Engineer: The target is an EthD domain-containing protein from Mycosphaerellales: MVYQFMVFAPRKAGITHEYFKQRYERHMQMIEGLCKGAEPLSHTRFYPIHDSNTDKPVLLAGEPGENDYSTIVLMEFQDEAAFQRFYQSLLTEEANDKILADEAGFWERKGMKAFAVESCKTWGS

The starting nanobody, numbered sequentially, is: QVQLQESGGGLVQAGGSLRLSCAAAGRTDSTYNYGWFRQAPGKEREFVGTMAGLWGITYYADSVKGRFIISRDNAKNTVYLQMNSLKPEDTAVYYCAAGKGKVDVPSSYAYWGQGTQVTVSS

A model of the two together, with the target as the first chain:
């Protein structure tokens, strides 16, 4: 059974969604280098489409929130132990310091949420 | 230098709950992992759980998983250990620790509190 972990991340105040996306994609290059041998099966960033004039998410339903997420991330691992190996590979002092310093430039940690999730499917394979 | 002070220990009946606090002073807003360890008389100090500095993810020993919850109040520089469904086997001195590296190894923690006694009566 694949272990799935989702992260919901708002952007830092004062930056555009496009800048957030560019920073996160560069951030992932750093993460890839730091977690050698402990990589997830996949790391998918979902960026809500934003209105170019207002820089607000284009909501298909619902009401706008105060701290809307600028990305939703799905990570997949072979099992929970694989997730723990990935996470702990990033806890070295060098890796941890680099990750937190880079995230401070685009990520608002105050509003971040992360969950282990189960997936259930109606259509598809 | 980080200084840690535990509080909230005491006597509680089996099945009860208790919340421990670990007040942190000094350089507390860094990349430190904050761990909880415990030691019963005549036993080695054992890992209880940790909240890692990276992303705040928690990790627990199997013996407490599902019963204990670590949380943090950054405004107060305080880490909490909520202990639920307590058993006599949970009786020990509980220590808060701060460090970097492996989260479940005592030698990874450079700073330790003086401990708080938790006694669970049957």
């Amino acid at each position: 059974m694949v272990y799935q972990f989702m992260v919901f991340a708002p952007r830092k105040a004062g930056i555009t969604h496009e800048y957030f996306k560019q920073r996160y994609e560069r951030h992932m290059q750093m993460i890839e280098g730091l977690c050698k041998g402990a990589e997830p099966l996949s790391h998918t960033r979902f960026y809500p489409i934003h209105d170019s004039n207002t820089d607000k998410p284009v909501l298909l339903a619902g009401e706008p929130g105060e701290n809307d997420y600028s990305t939703i991330v799905l990570m997949e691992f072979q099992d929970e132990a694989a997730f723990q190996r990935f996470y702990q590979s990033l806890l070295t002092e060098e890796a941890n310091d680099k990750i937190l310093a880079d995230e401070a430039g685009f990520w608002e940690r105050k509003g971040m949420k992360a969950f282990a999730v189960e997936s259930c499917k109606t259509w598809g394979s | 230098q980080v200084q840690l002070q535990e509080s909230g220990g005491g006597l509680v009946q089996a099945g009860g709950s208790l919340r421990l606090s670990c007040a942190a002073a000094g350089r507390t807003d860094s990349t430190y992992n904050y761990g909880w360890f415990r030691q019963a008389p005549g036993k080695e100090r054992e890992f209880v759980g940790t909240m890692a500095g990276l992303w705040g993810i928690t990790y627990y020993a199997d013996s407490v998983k599902g019963r204990f919850i670590i949380s943090r109040d950054n405004a107060k520089n305080t880490v909490y250990l909520q202990m639920n469904s307590l058993k006599p086997e949970d009786t020990a001195v509980y220590y808060c620790a701060a460090g970097k590296g492996k989260v479940d190894v005592p030698s990874s923690y450079a700073y330790w509190g003086q401990g708080t006694q938790v006694t669970v009566s049957s």

Analyst: All structures and effects on binding here are computed, not measured.

Engineer: Say we engineer Leu54Thr and Trp55Phe into the binder. Gain, loss, or no real change in binding?

Analyst: A predicted loss, so the parent sequence stays. In CDR2, Leu54 lies against the target's Tyr87, Leu90, Leu91, Ile99 and Leu100, while the binder's Trp55 packs alongside and hydrogen-bonds to target Glu103. The mutant has no reliable pose, but threonine offers less hydrophobic surface and phenylalanine lacks tryptophan's hydrogen-bond donor.

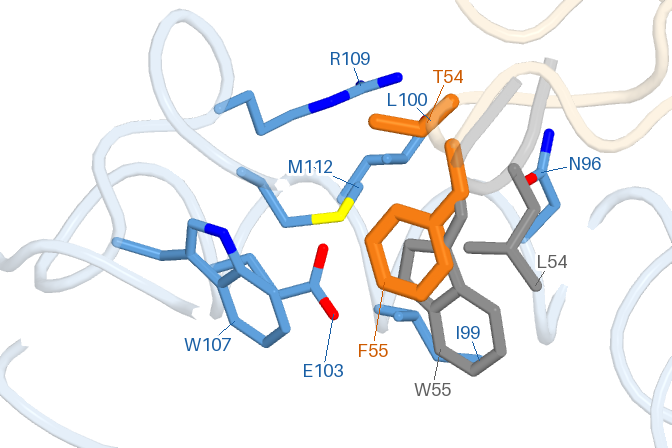
Leu54Thr and Trp55Phe overlaid on the parent pose near target Leu100 and Glu103, with old side chains gray, new ones orange and target residues blue. Here and below, any dashes link polar atoms that lie close in one sampled model; the text goes by what most predictions agree on, which may be fewer bonds.

Engineer: Tell me if Leu54Met with Tyr59Leu compromises binding.

Analyst: It doesn't; predicted binding strengthens, and this becomes the parent sequence. Met54 gives up the target's Tyr87 and Leu91, adds packing on Asn96, and makes backbone hydrogen bonds to Asn96 and Arg109. Binder Leu59 touches target Gln84, as tyrosine did. Flexible methionine may let CDR2 settle better, though either mutation could be responsible.

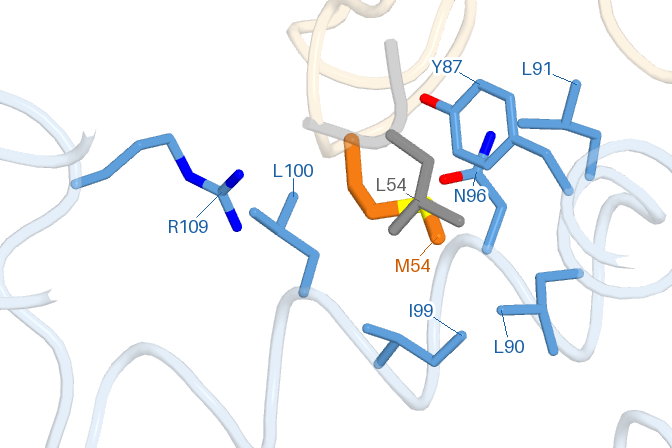
Leu54Met among target Leu90, Asn96, Ile99, Leu100 and Arg109.

Engineer: Is binding gained or reduced with Leu59Glu and Val103Pro?

Analyst: Greatly reduced in the prediction, with no dependable pose. In the parent sequence, Leu59 rests on target Gln84, and Val103 in CDR3 hydrogen-bonds through its backbone to target Gln88. Proline lacks an amide hydrogen and could distort that backbone, while glutamate puts charge at a packing contact.

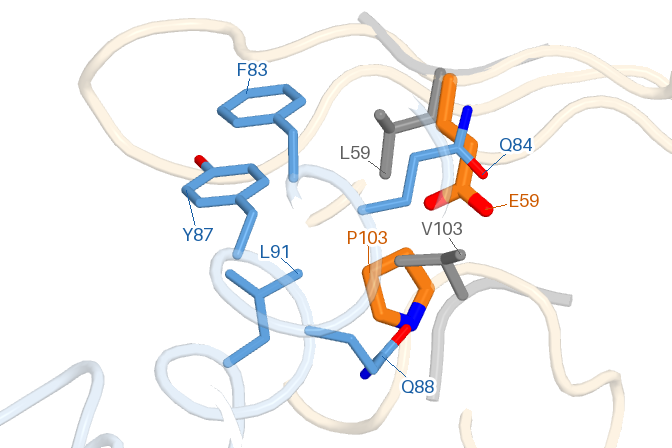
Leu59Glu and Val103Pro overlaid on the parent pose near target Gln84 and Gln88.

Engineer: Are Thr31Ile and Gly56Asp likely to make the binder stickier toward the target?

Analyst: No, likely less sticky. Thr31 in CDR1 touches the target's Asn96 and Leu100, with a backbone hydrogen bond to Asn96; isoleucine holds no lasting contact. Asp56 in CDR2 trades a backbone bond to target Tyr87 for a salt bridge with target Arg109, and binder Trp55 loses packing. The bridge apparently cannot repay those losses.

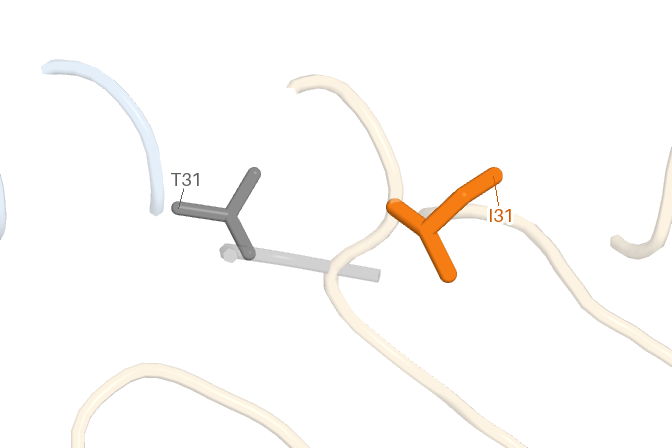
Thr31Ile, with the parent binder overlaid on the mutant's pose.

Engineer: Say we introduce Lys102Glu and Val103Ile. Gain, loss, or no real change?

Analyst: A computed gain, and both join the parent sequence. Binder Glu102 packs against target Gln88, which lysine only grazed. Binder Ile103 keeps the backbone bond to that glutamine but loses valine's packing, and binder Gly56 loses its bond to target Tyr87. These contacts don't clearly explain the gain.

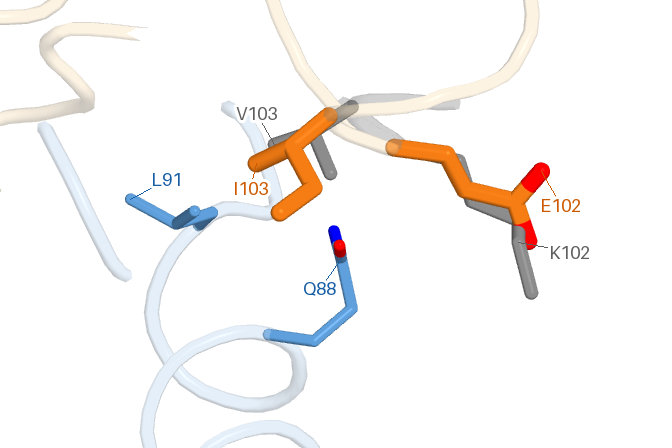
Lys102Glu and Val103Ile beside target Gln88 and Leu91.

Engineer: Tell me if Thr31Gln, Gly56Leu and Lys100Arg compromise binding.

Analyst: Yes, predicted binding is badly compromised. Gln31 loses the backbone bond to target Asn96, and Leu56 adds bulk while hardly reaching target Tyr87. In CDR3, Arg100 moves the salt bridge from the target's Glu93 to its Asp97. The binder's Gly101 and Ile103 both lose backbone bonds to target Gln88, suggesting a shifted loop, though no single mutation can be blamed.

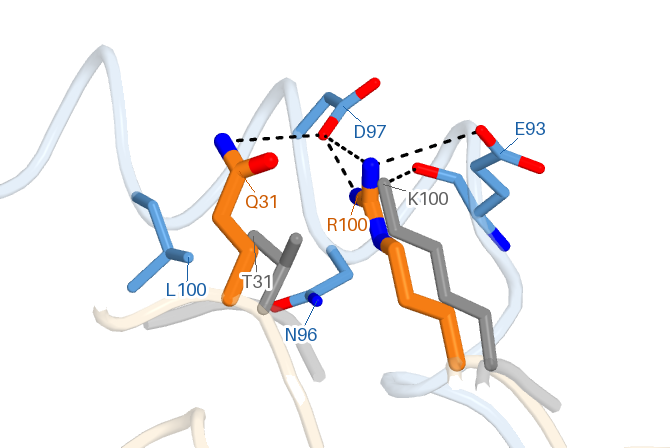
Thr31Gln and Lys100Arg near target Glu93, Asn96, Asp97 and Leu100.

Engineer: Is binding gained or reduced with Gly53Phe and Lys100Ile?

Analyst: Sharply reduced, by prediction. Phe53 in CDR2 reaches the target's Leu100 and Arg109, whereas glycine made little contact, but binder Thr31 and Ala52 lose their backbone bonds. Ile100 forfeits the salt bridge to target Glu93. Crowding at 53 and lost charge at 100 are both plausible causes.

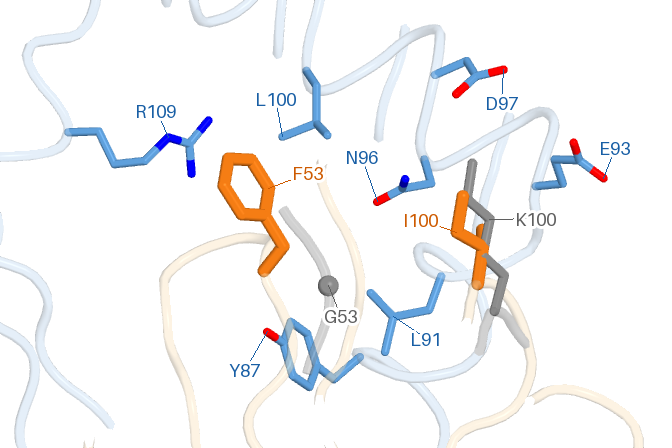
Gly53Phe and Lys100Ile near target Glu93, Leu100 and Arg109.

Engineer: Are Ile57Lys and Leu59Asp likely to make the binder stickier?

Analyst: No, likely far less sticky, and the mutant cannot be placed with confidence. Ile57 in CDR2 sits against the target's Phe5, Phe83 and Tyr87, an aromatic cluster where burying lysine's charge is probably costly. Aspartate adds another charge at that patch's edge, which binder Leu59 only brushes.

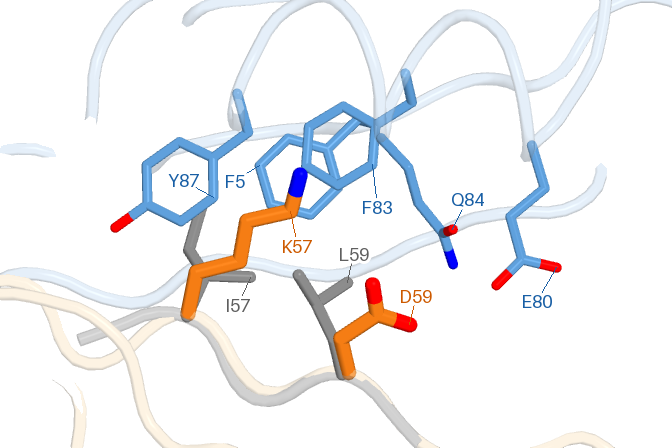
Ile57Lys and Leu59Asp overlaid on the parent pose near target Phe5, Phe83 and Tyr87.

Engineer: Say we build in Thr31Ala, Lys100Arg and Gly101Asp. Gain, loss, or no real change?

Analyst: A predicted gain, and all three enter the parent sequence. Ala31 sheds threonine's packing but keeps the backbone bond to target Asn96, which isoleucine and glutamine lost, so small size may suit this spot. Arg100 again bridges to target Asp97 while hydrogen-bonding to target Glu93's backbone. Asp101 retains the bond to target Gln88 and adds a backbone-to-backbone bond with target Leu91. Credit can't be divided, but arginine alone seems unlikely to explain the earlier triple mutant's loss.

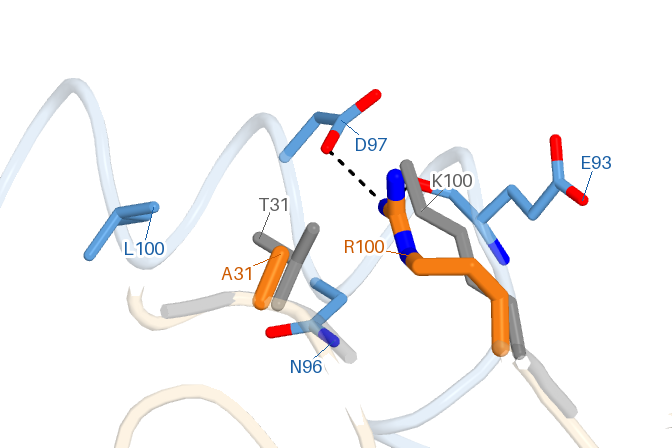
Thr31Ala and Lys100Arg near target Glu93, Asn96 and Asp97.

Engineer: Tell me if Gly53Asp with Ile103Tyr compromises binding.

Analyst: Yes, severely in the model. Asp53 makes a backbone bond to target Arg109, and Tyr103 adds packing against the target's Gln88 and Leu91. However, binder Ala31 and Ala52 lose their backbone bonds. Those positions also let go in the Gly53Phe mutant, hinting that a side chain at 53 displaces its neighbours.

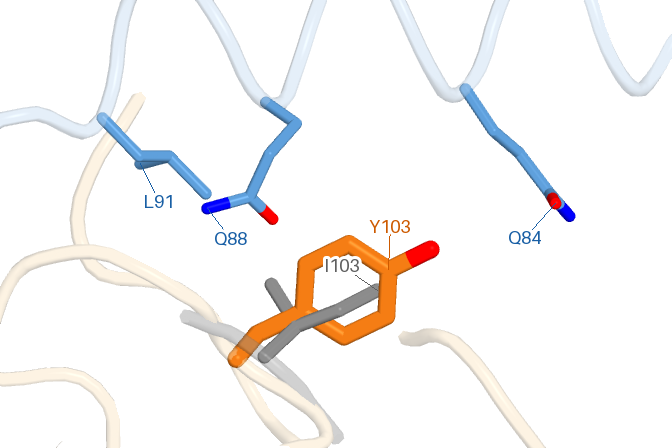
Ile103Tyr beside target Gln84, Gln88 and Leu91.

Engineer: Is binding gained or reduced with Gly56Ser and Arg100Gln?

Analyst: Predicted binding is reduced. Ser56, like glycine, scarcely meets target Tyr87. Gln100 still lies against target Glu93 but loses the hydrogen bond to its backbone and the salt bridge to target Asp97. That acidic stretch of helix probably prefers a positive partner.

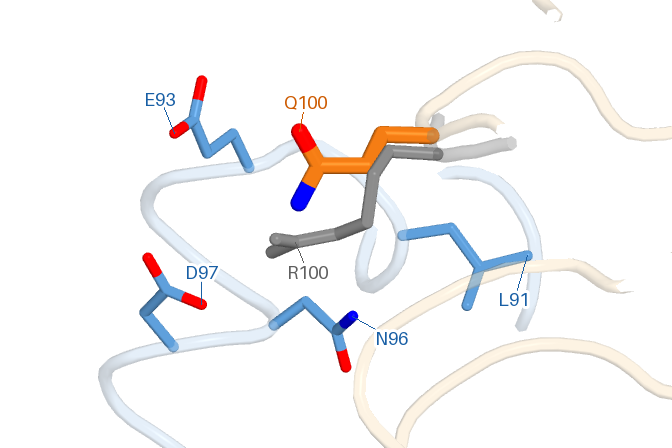
Arg100Gln near target Glu93 and Asp97.

Engineer: Are Met54Ile and Trp55Phe likely to make the binder stickier?

Analyst: No, likely much less sticky, with no trustworthy pose. The binder's Met54 fits among target Leu90, Asn96, Ile99 and Leu100, where branched isoleucine may sit poorly. Phenylalanine again cannot supply tryptophan's hydrogen bond to target Glu103. Both Trp55Phe mutants also carry a beta-branched residue at 54, so the effects remain entangled.

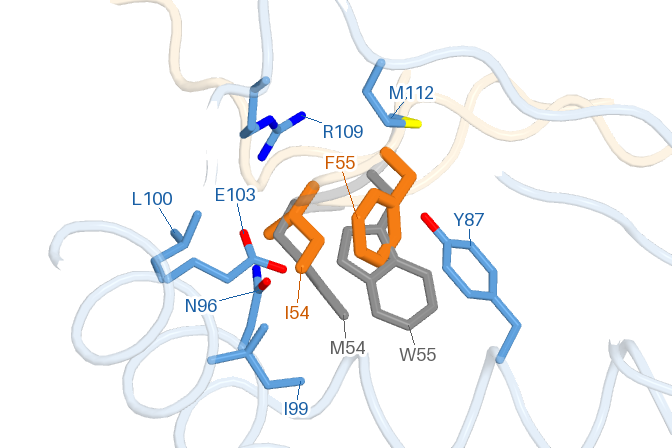
Met54Ile and Trp55Phe near target Tyr87, Ile99, Leu100 and Glu103.

Engineer: Say we make Gly56Val and Asp101Met. Gain, loss, or no real change?

Analyst: A large predicted loss, and the pose is uncertain. Binder Gly56 hardly contacts the target, so its value may lie in allowing a loop shape that valine resists. Binder Asp101 makes backbone bonds to the target's Gln88 and Leu91, which methionine might disturb indirectly.

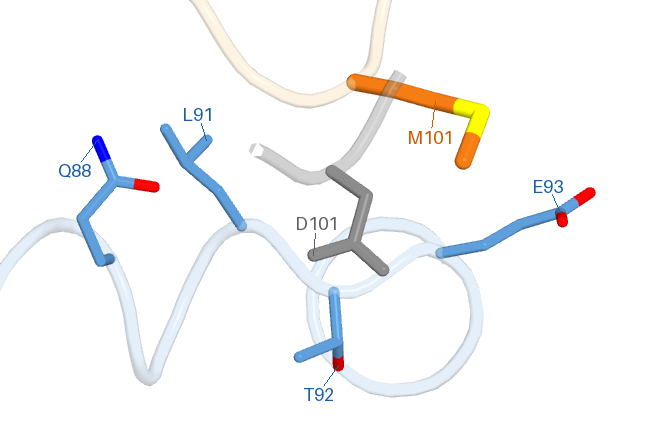
Asp101Met near target Gln88, Leu91 and Thr92.

Engineer: Tell me if Ser30Asp with Glu102Gln compromises binding.

Analyst: It doesn't; modelled binding improves, giving a new parent sequence. Asp30 in CDR1 keeps serine's contact with target Leu100 and adds packing and a salt bridge with target Arg109. Gln102 settles against target Gln88, which glutamate only skims by this stage, and binder Trp55 regains target Phe86. The charge pair is a plausible cause, though it isn't isolated.

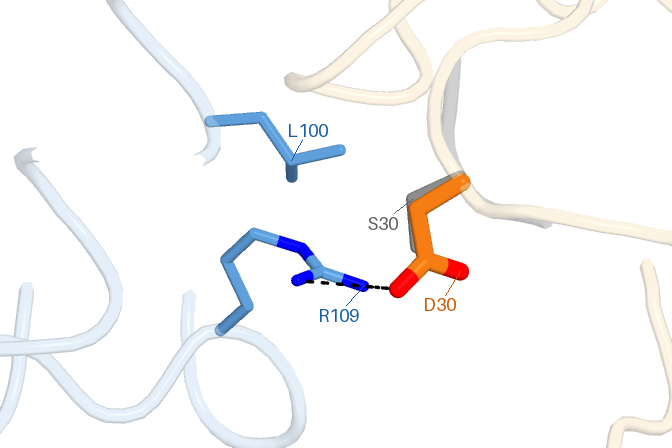
Ser30Asp beside target Leu100 and Arg109.

Engineer: Is binding gained or reduced with Arg100Tyr and Asp101Thr?

Analyst: Heavily reduced, as computed, and no convincing pose emerges. Neutral tyrosine cannot replace arginine's salt bridge to target Asp97. Threonine, branching close to the main chain, may also strain the backbone bond from binder position 101 to target Gln88.

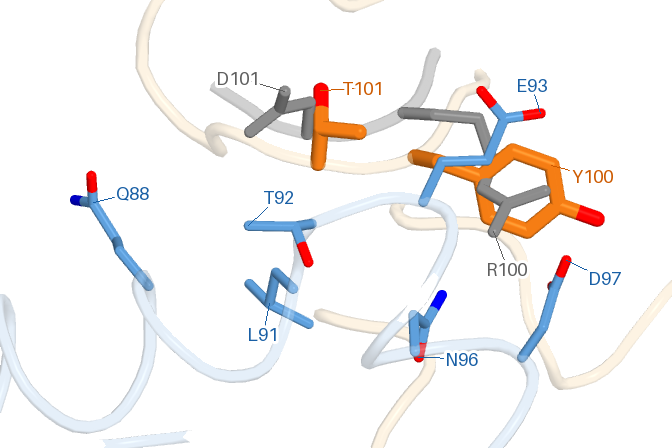
Arg100Tyr and Asp101Thr near target Gln88, Glu93 and Asp97.

Engineer: Are Met54Leu and Arg100Pro likely to make the binder stickier?

Analyst: No, likely far less sticky, without a reliable pose. Leucine at 54 packs well against the target in the starting design, so suspicion falls more on proline. It removes the side chain that holds the target's Glu93 and Asp97, and may bend CDR3.

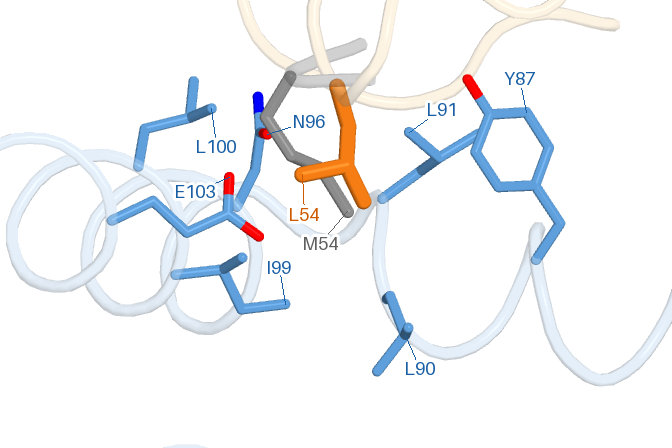
Met54Leu among target Leu90, Asn96, Ile99 and Leu100.

Engineer: Say we put in Gly56Ile and Leu59Gly. Gain, loss, or no real change?

Analyst: A large computed loss, with the placement unresolved. Glycine at 59 removes the side chain resting on target Gln84. Isoleucine at 56, where glycine only brushes target Tyr87, may restrict CDR2. Every mutant replacing binder Gly56 fares worse, although each carries other mutations too.

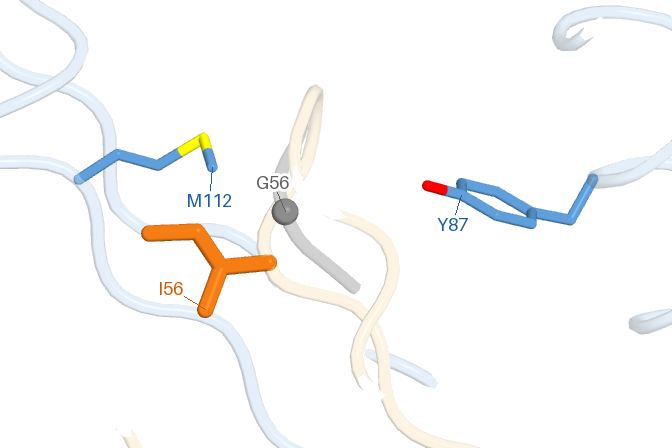
Gly56Ile near target Tyr87 and Met112.

Engineer: Which design comes out best overall?

Analyst: The one carrying Ser30Asp, Thr31Ala, Leu54Met, Tyr59Leu, Lys100Arg, Gly101Asp, Lys102Gln and Val103Ile. It is predicted to bind far better than the start, with a confidently modelled interface.

Its sequence is: QVQLQESGGGLVQAGGSLRLSCAAAGRTDDAYNYGWFRQAPGKEREFVGTMAGMWGITLYADSVKGRFIISRDNAKNTVYLQMNSLKPEDTAVYYCAAGRDQIDVPSSYAYWGQGTQVTVSS

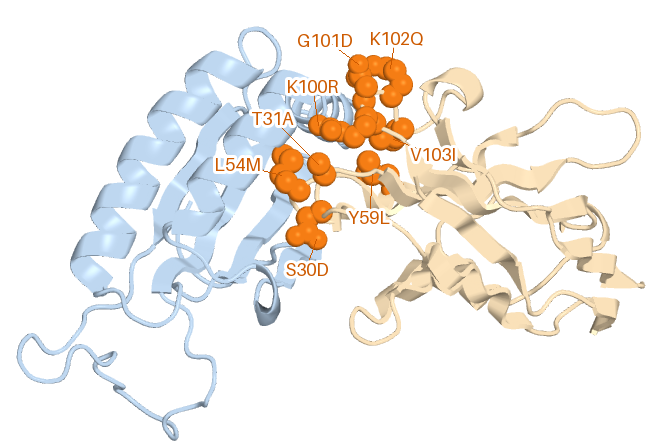
The final complex, with the target pale blue, the binder pale orange and side chains that differ from the start as orange spheres.

Engineer: What does this target want from a binder?

Analyst: The predictions favor a hydrophobic CDR2 core: methionine at 54 against target Leu90, Ile99 and Leu100; tryptophan at 55 against target Tyr87 and bonded to target Glu103; isoleucine at 57 on the aromatic cluster; and leucine at 59 on target Gln84.

Around it, they favor complementary charges, pairing binder Asp30 with target Arg109, binder Arg100 with target Asp97, and the binder's framework Lys65 with target Glu80. Backbone bonds appear worth preserving, from a small residue at 31 to target Asn96, from 52 to target Tyr87, and from 101 and 103 to target Gln88.

Because the mutations come in groups, each preference is an inference. Still, the predictions disfavor replacing the binder's glycines at 53 and 56, charge at 57 or 59, beta-branching at 54 combined with phenylalanine at 55, proline at 100 or 103, and losing the positive charge at 100.